Target, a peptide ABC transporter substrate-binding protein from Cyanophyceae (possibly a single domain): MSQPDPSSIHLRHSAFLPAAKNPQPTEPAAESRELVQLMVIGSAQGIESTIQNLHLRGFAHINEWSLIMPHSSGKLMRVLTRWVQQQP

Starting nanobody binder, numbered sequentially along the chain: QVQLQESGGGLVQAGGSLRLSCAASGSLSDGIPAGWYRQAPGKQREFVAISLLIIIQYAGSVKGRFTISRDNAKNTVYLQMNSLEPEDTAVYYCNVYKGRQQYWGQGTQVTVSA

All structures and effects on binding were computed rather than measured, and they may be mistaken.

## Design 1: position 31

Binder substitution G31->M, in CDR1, was expected to reduce affinity. The glycine backbone had hydrogen-bonded to target Q37, whereas the methionine variant could not be placed reliably. A long side chain may have crowded that close approach.

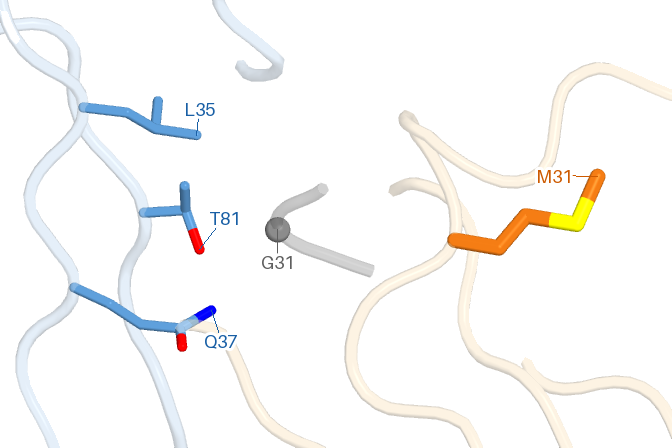
G31->M overlaid on the earlier pose, with the old side chain gray, the new one orange and target L35, Q37 and T81 blue. These views use one predicted model apiece and draw its polar contacts as dashes; a bond that most other predictions lack is treated as absent in the text.

## Design 2: position 31

With G31->P, predicted affinity fell below that of the starting design, which remained the incumbent. Again no dependable binding mode emerged. Proline restricts the backbone and lacks an amide hydrogen, either of which could have disrupted the bond to target Q37.

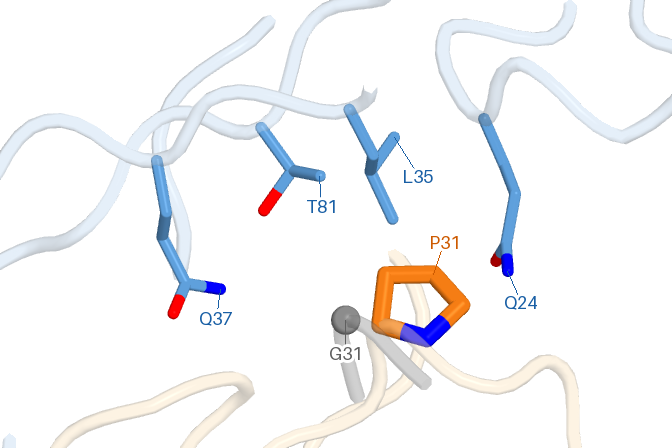
G31->P overlaid on the earlier pose, near target Q24, L35, Q37 and T81.

## Design 3: positions 30 and 52

D30->L + L52->T left predicted affinity about level. Binder position 30 lost a marginal contact with target L35. In CDR2, L52 had rested against target M77, while T52 met M69 and hydrogen-bonded to Q37. The binder shifted, and backbone bonds to Q37 passed from its G31 and L53 to T52 and I54. Gains may have offset losses, and the pair was not kept.

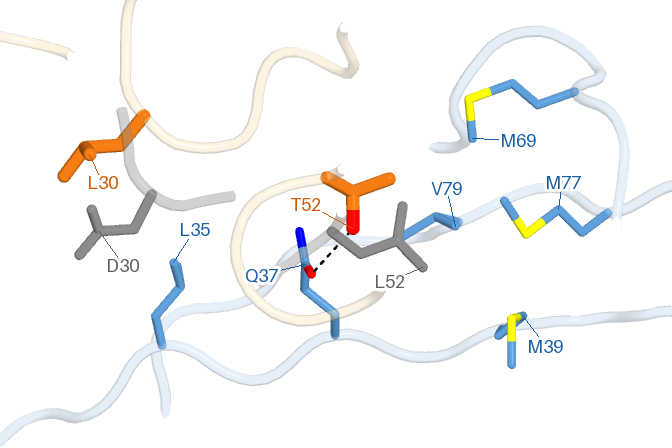
D30->L + L52->T with target L35, Q37, M39, M69, M77 and V79.

## Design 4: position 50

The predicted effect of I50->D was negative. The CDR2 isoleucine had only grazed target M69 and M77, yet the variant had no reliable placement. A carboxylate was probably costly to desolvate beside these methionines.

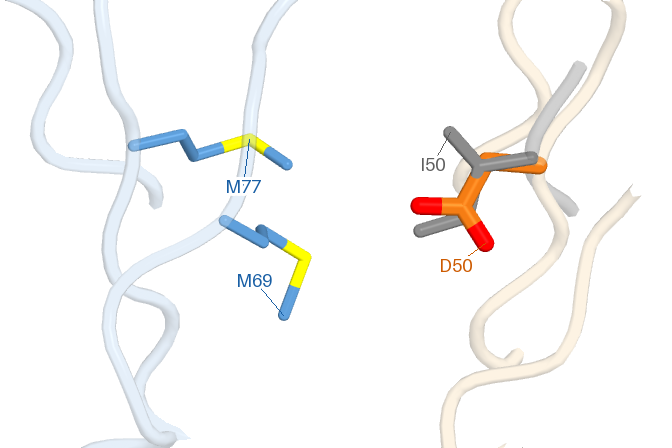
I50->D beside target M69 and M77.

## Design 5: positions 29 and 52

Predicted affinity fell with S29->D + L52->R. Binder S29 had lacked a stable partner, L52 had lain against target M77, and the new complex was uncertain. Arginine may have suited that nonpolar surface poorly, but its effect could not be separated from the aspartate's.

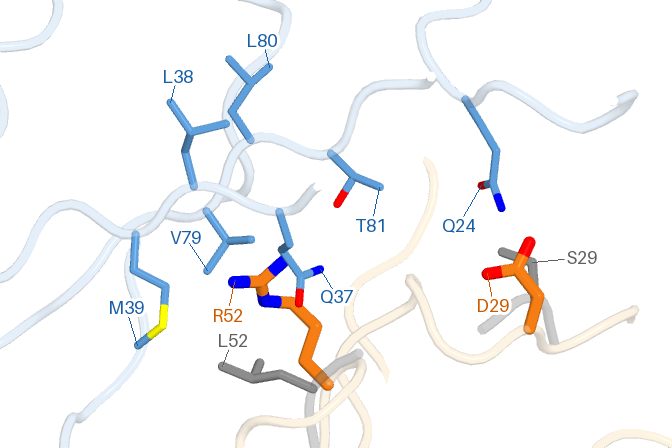
S29->D + L52->R overlaid on the earlier pose, with target residues including Q37, M39, V79 and T81.

## Design 6: position 54

I54->H was expected to reduce affinity. This CDR2 isoleucine had made no persistent contact with the target, so the contacts did not explain why histidine left the binder without a convincing pose.

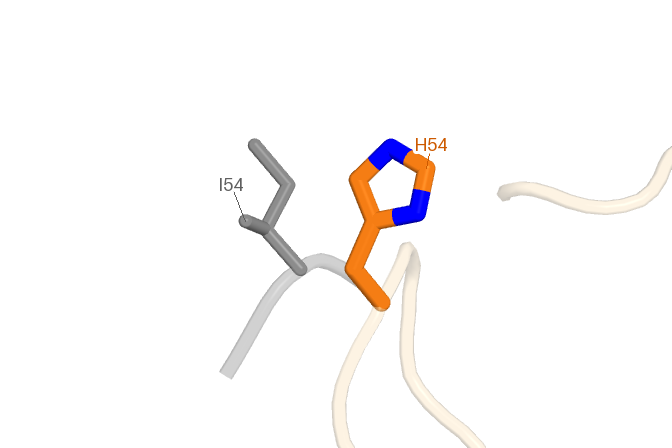
I54->H, with no target residue near enough to draw.

## Design 7: position 99

For G99->D, in CDR3, the predicted effect was negative. The glycine had brushed target S66, and the variant could not be positioned with confidence. The loop may have needed glycine's small size or flexibility.

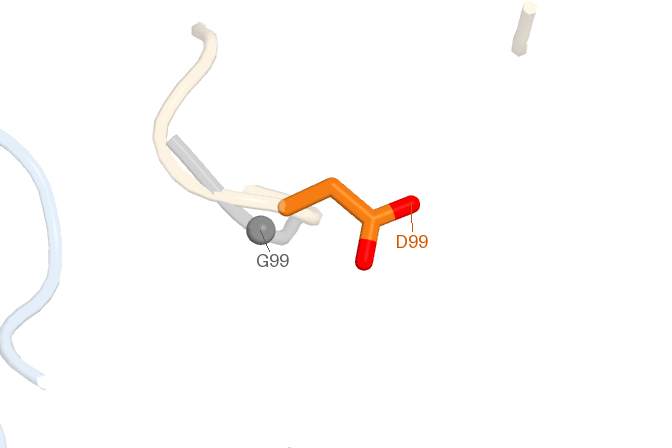
G99->D overlaid on the earlier pose, with no target residue in drawing range.

## Design 8: position 101

Q101->E was expected to enhance affinity and became the incumbent. Both glutamine and glutamate at this CDR3 position only skimmed target L67. The binder moved on gaining the negative charge, but no new contact accounted for the benefit.

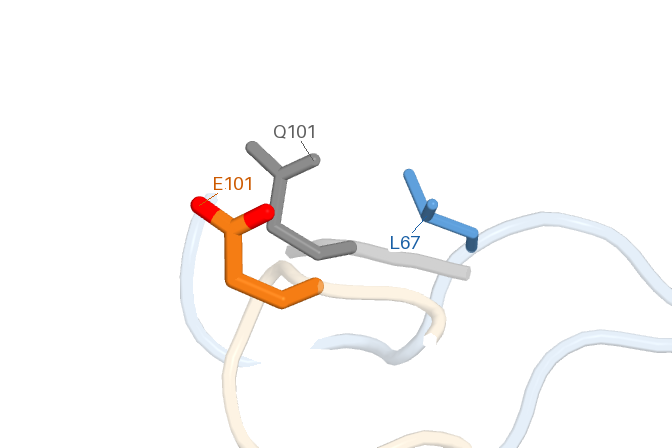
Q101->E near target L67.

## Design 9: position 32

Predicted affinity rose with I32->L, which was carried forward alongside E101. The isoleucine had no steady partner, whereas leucine packed against target T81. Binder D30 gained a hydrogen bond to target W83, and binder P33 and L52 reached target V79, although Y37 and L53 lost contact with target P70 and V36, respectively. Moving the side-chain branch away from the backbone probably let CDR1 fit the target strand better.

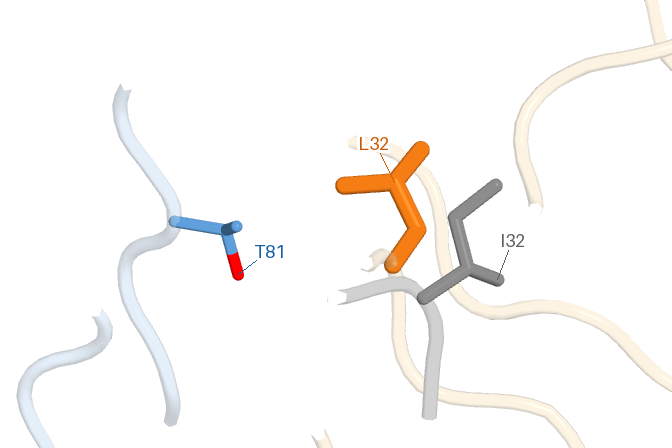
I32->L beside target T81.

## Design 10: position 99

Against the new incumbent, G99->S had a negative predicted effect. Binder G99 had by now formed a backbone-to-backbone hydrogen bond with target L67, but serine only brushed W65, S66 and L67. The pose changed, and CDR1 lost its contacts with target V79, T81 and W83. Like the aspartate result, this suggested that the loop favored glycine.

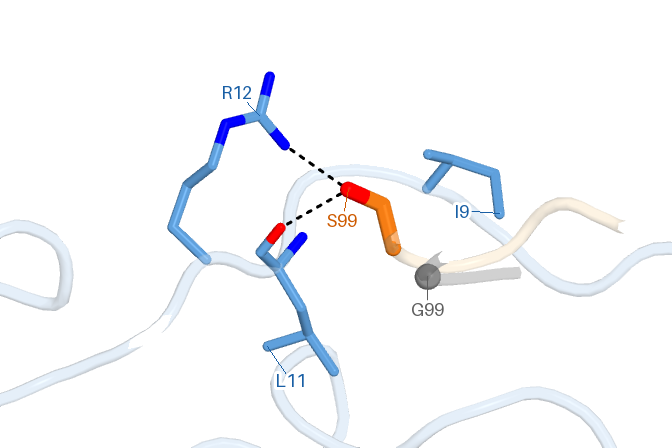
G99->S with target I9, L11 and R12, the old binder overlaid on the new pose.

## Design 11: positions 52 and 99

Predicted affinity fell sharply with L52->T + G99->S. The incumbent's L52 had nestled against target M39, M77 and V79, and its G99 had bonded to target L67; the variant had no trustworthy pose. Since G99->S alone cost less, threonine apparently added to the damage, despite being tolerated in design 3 with different neighbors.

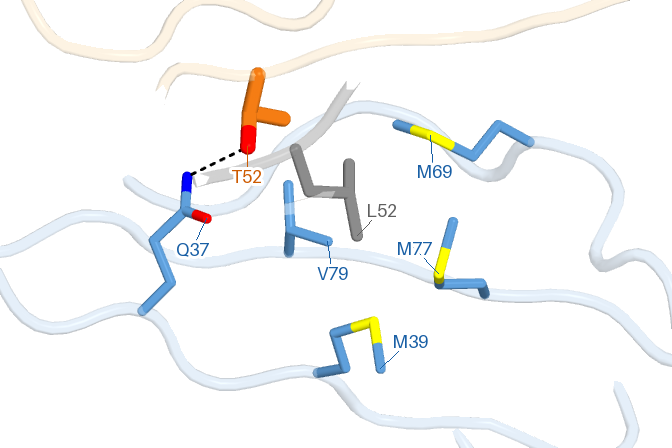
L52->T among target Q37, M39, M69, M77 and V79.

## Design 12: position 52

L52->G was expected to reduce affinity greatly. Leucine's packing against target M39, M77 and V79 gave way to a faint contact with Q37. This single substitution pointed to the value of nonpolar bulk over that patch, although extra backbone flexibility may also have mattered.

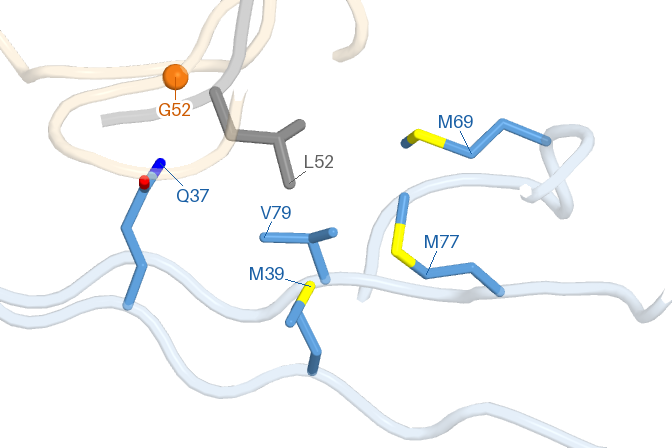
L52->G among target Q37, M39, M69, M77 and V79.

## Design 13: position 100

The predicted effect of R100->S was neutral, and the incumbent stayed. Arginine had packed against and hydrogen-bonded to target N63, while serine made only glancing contact with N63, W65 and L67. The arginine's interactions therefore seemed to bring little net benefit.

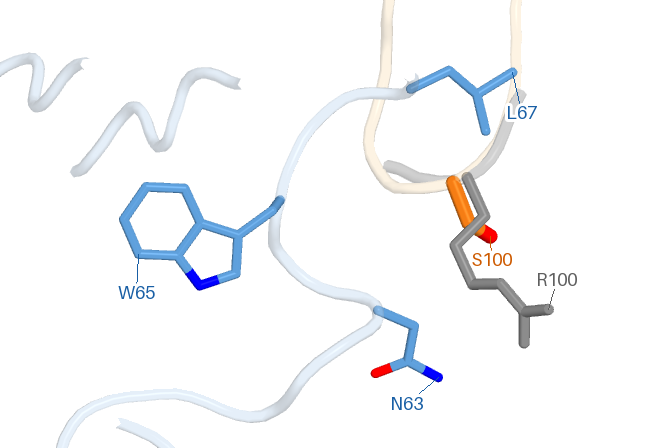
R100->S near target N63, W65 and L67.

## Design 14: positions 29 and 52

With S29->T + L52->F, predicted affinity rose, and both substitutions joined the incumbent. Binder position 29 lost its light contacts with target L35 and W83. Where leucine had covered target M39, M77 and V79, phenylalanine lay against M69 and V79 and made a backbone hydrogen bond to Q37.

The binder shifted, so that its I54 also bonded to Q37 and its Y37 regained target P70, while CDR1 gave up contacts with target Q37, T81 and W83. An aromatic ring plausibly suited the methionine and valine, but neither substitution was tested alone.

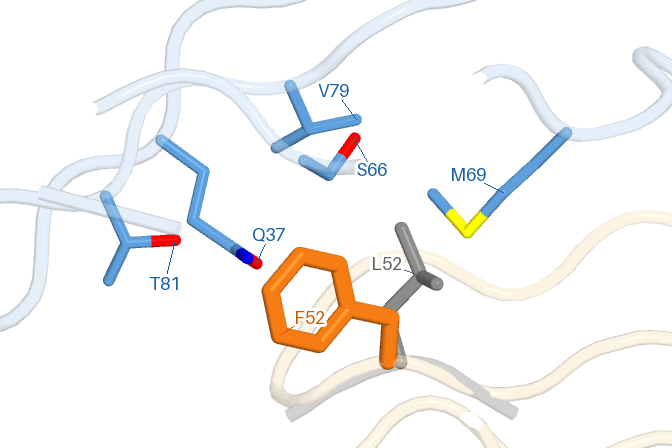
L52->F with target Q37, S66, M69, V79 and T81, the old binder overlaid on the new pose.

## Design 15: positions 95 and 100

N95->T + R100->K left predicted affinity essentially unchanged and was not adopted. Neither residue at binder position 95 engaged the target steadily. R100 had bonded to the backbone of target W65 and leaned on L67, close to the like-charged R78; lysine merely grazed L67. Reduced repulsion may have compensated for the lost contacts.

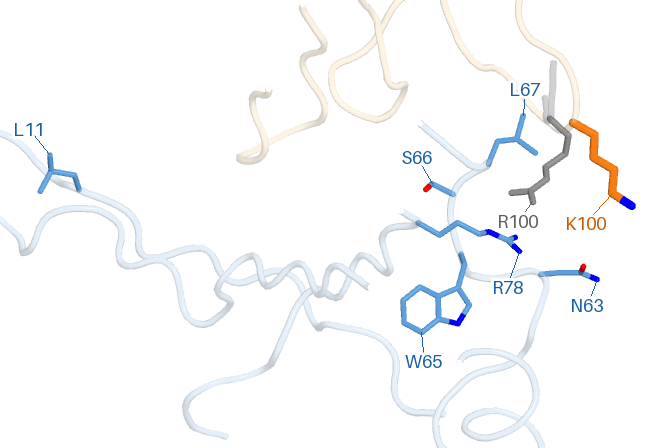
R100->K with target L11, N63, W65, S66, L67 and R78.

## Design 16: position 55

The predicted effect of I55->R was strongly negative. This CDR2 isoleucine had made a backbone bond to target Q37 and packed against Q37, M39, M77 and V79. Arginine kept only M39 and added a hydrogen bond to target H71. The binder moved, and its F52 lost the bond to Q37. The new polar contact apparently could not replace a snug hydrophobic fit.

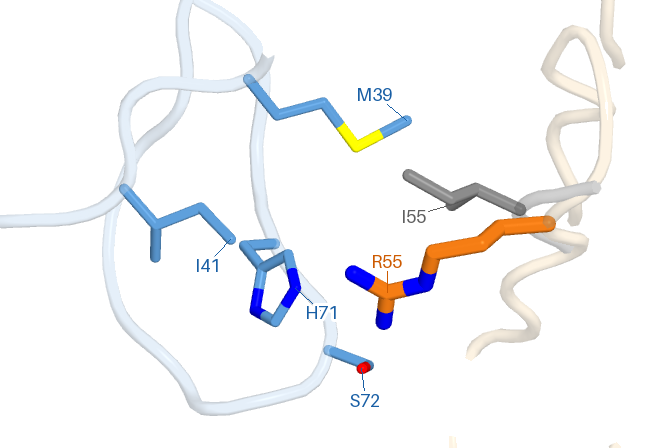
I55->R with target M39, I41, H71 and S72, the old binder overlaid on the new pose.

## Design 17: position 33

Predicted affinity fell steeply with P33->I. Both residues packed against target M69, but binder I55 lost target M77 and binder Y97 lost M69. Proline's compact, rigid ring may have organized the surrounding interface in a way that isoleucine could not.

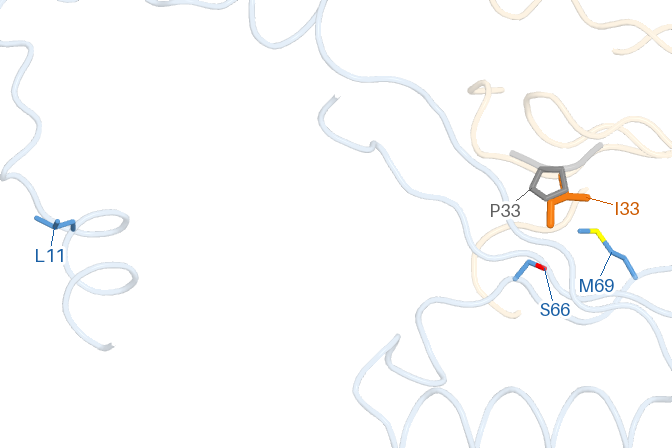
P33->I near target L11, S66 and M69.

## Design 18: position 100

R100->I was expected to reduce affinity, so the incumbent stood. The bond to the target W65 backbone disappeared, contact with L67 became slight, and the pose moved. Because serine and lysine had been tolerated, isoleucine's branched, nonpolar character was a likelier cause than the loss of arginine.

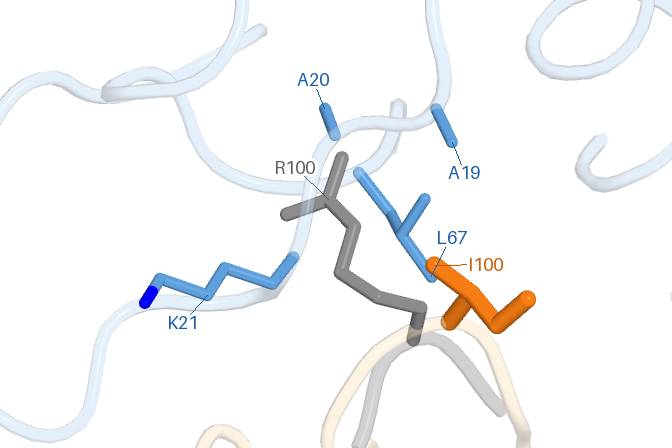
R100->I with target A19, A20, K21 and L67, the old binder overlaid on the new pose.

## What the predictions favored

Design 14 was best overall. It carried S29->T + I32->L + L52->F + Q101->E, with predicted affinity far above the start and a confidently modelled interface.

Final sequence: QVQLQESGGGLVQAGGSLRLSCAASGSLTDGLPAGWYRQAPGKQREFVAISFLIIIQYAGSVKGRFTISRDNAKNTVYLQMNSLEPEDTAVYYCNVYKGREQYWGQGTQVTVSA

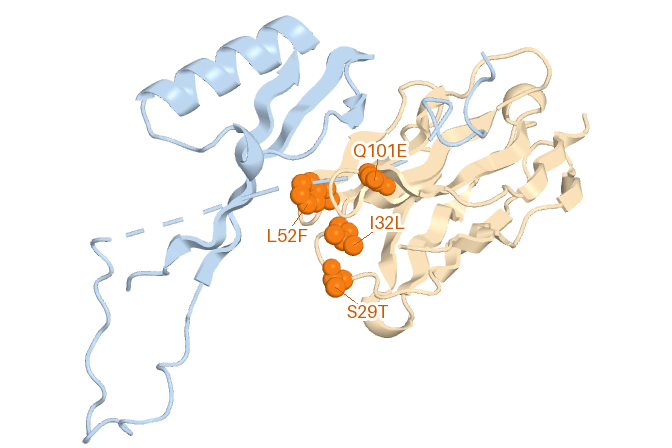
The final complex, with the target pale blue, the binder pale orange and side chains that differ from the start as orange spheres.

The predictions favored a hydrophobic CDR2 covering target M39, M69, M77 and V79, with backbone hydrogen bonds from binder positions 52, 54 and 55 to target Q37. That meant a large nonpolar residue at 52 and retained isoleucines at 50, 54 and 55. Around this core, binder P33 and Y97 met target M69, framework Y37 and F47 lay against target P70, and the binder's polar Q57 hydrogen-bonded to target H71 and S72. Of these, only P33 was varied.

Elsewhere on the binder, the predictions preferred glycine at 31 and 99, proline at 33 and a polar residue at 100. Leucine at 32 and glutamate at 101 each helped when introduced, though neither was a main contact in the final complex. They argued against putting charges beside the methionine-rich patch, stripping bulk from position 52, placing isoleucine at 100, or replacing the glycines and proline that appeared to shape the loops.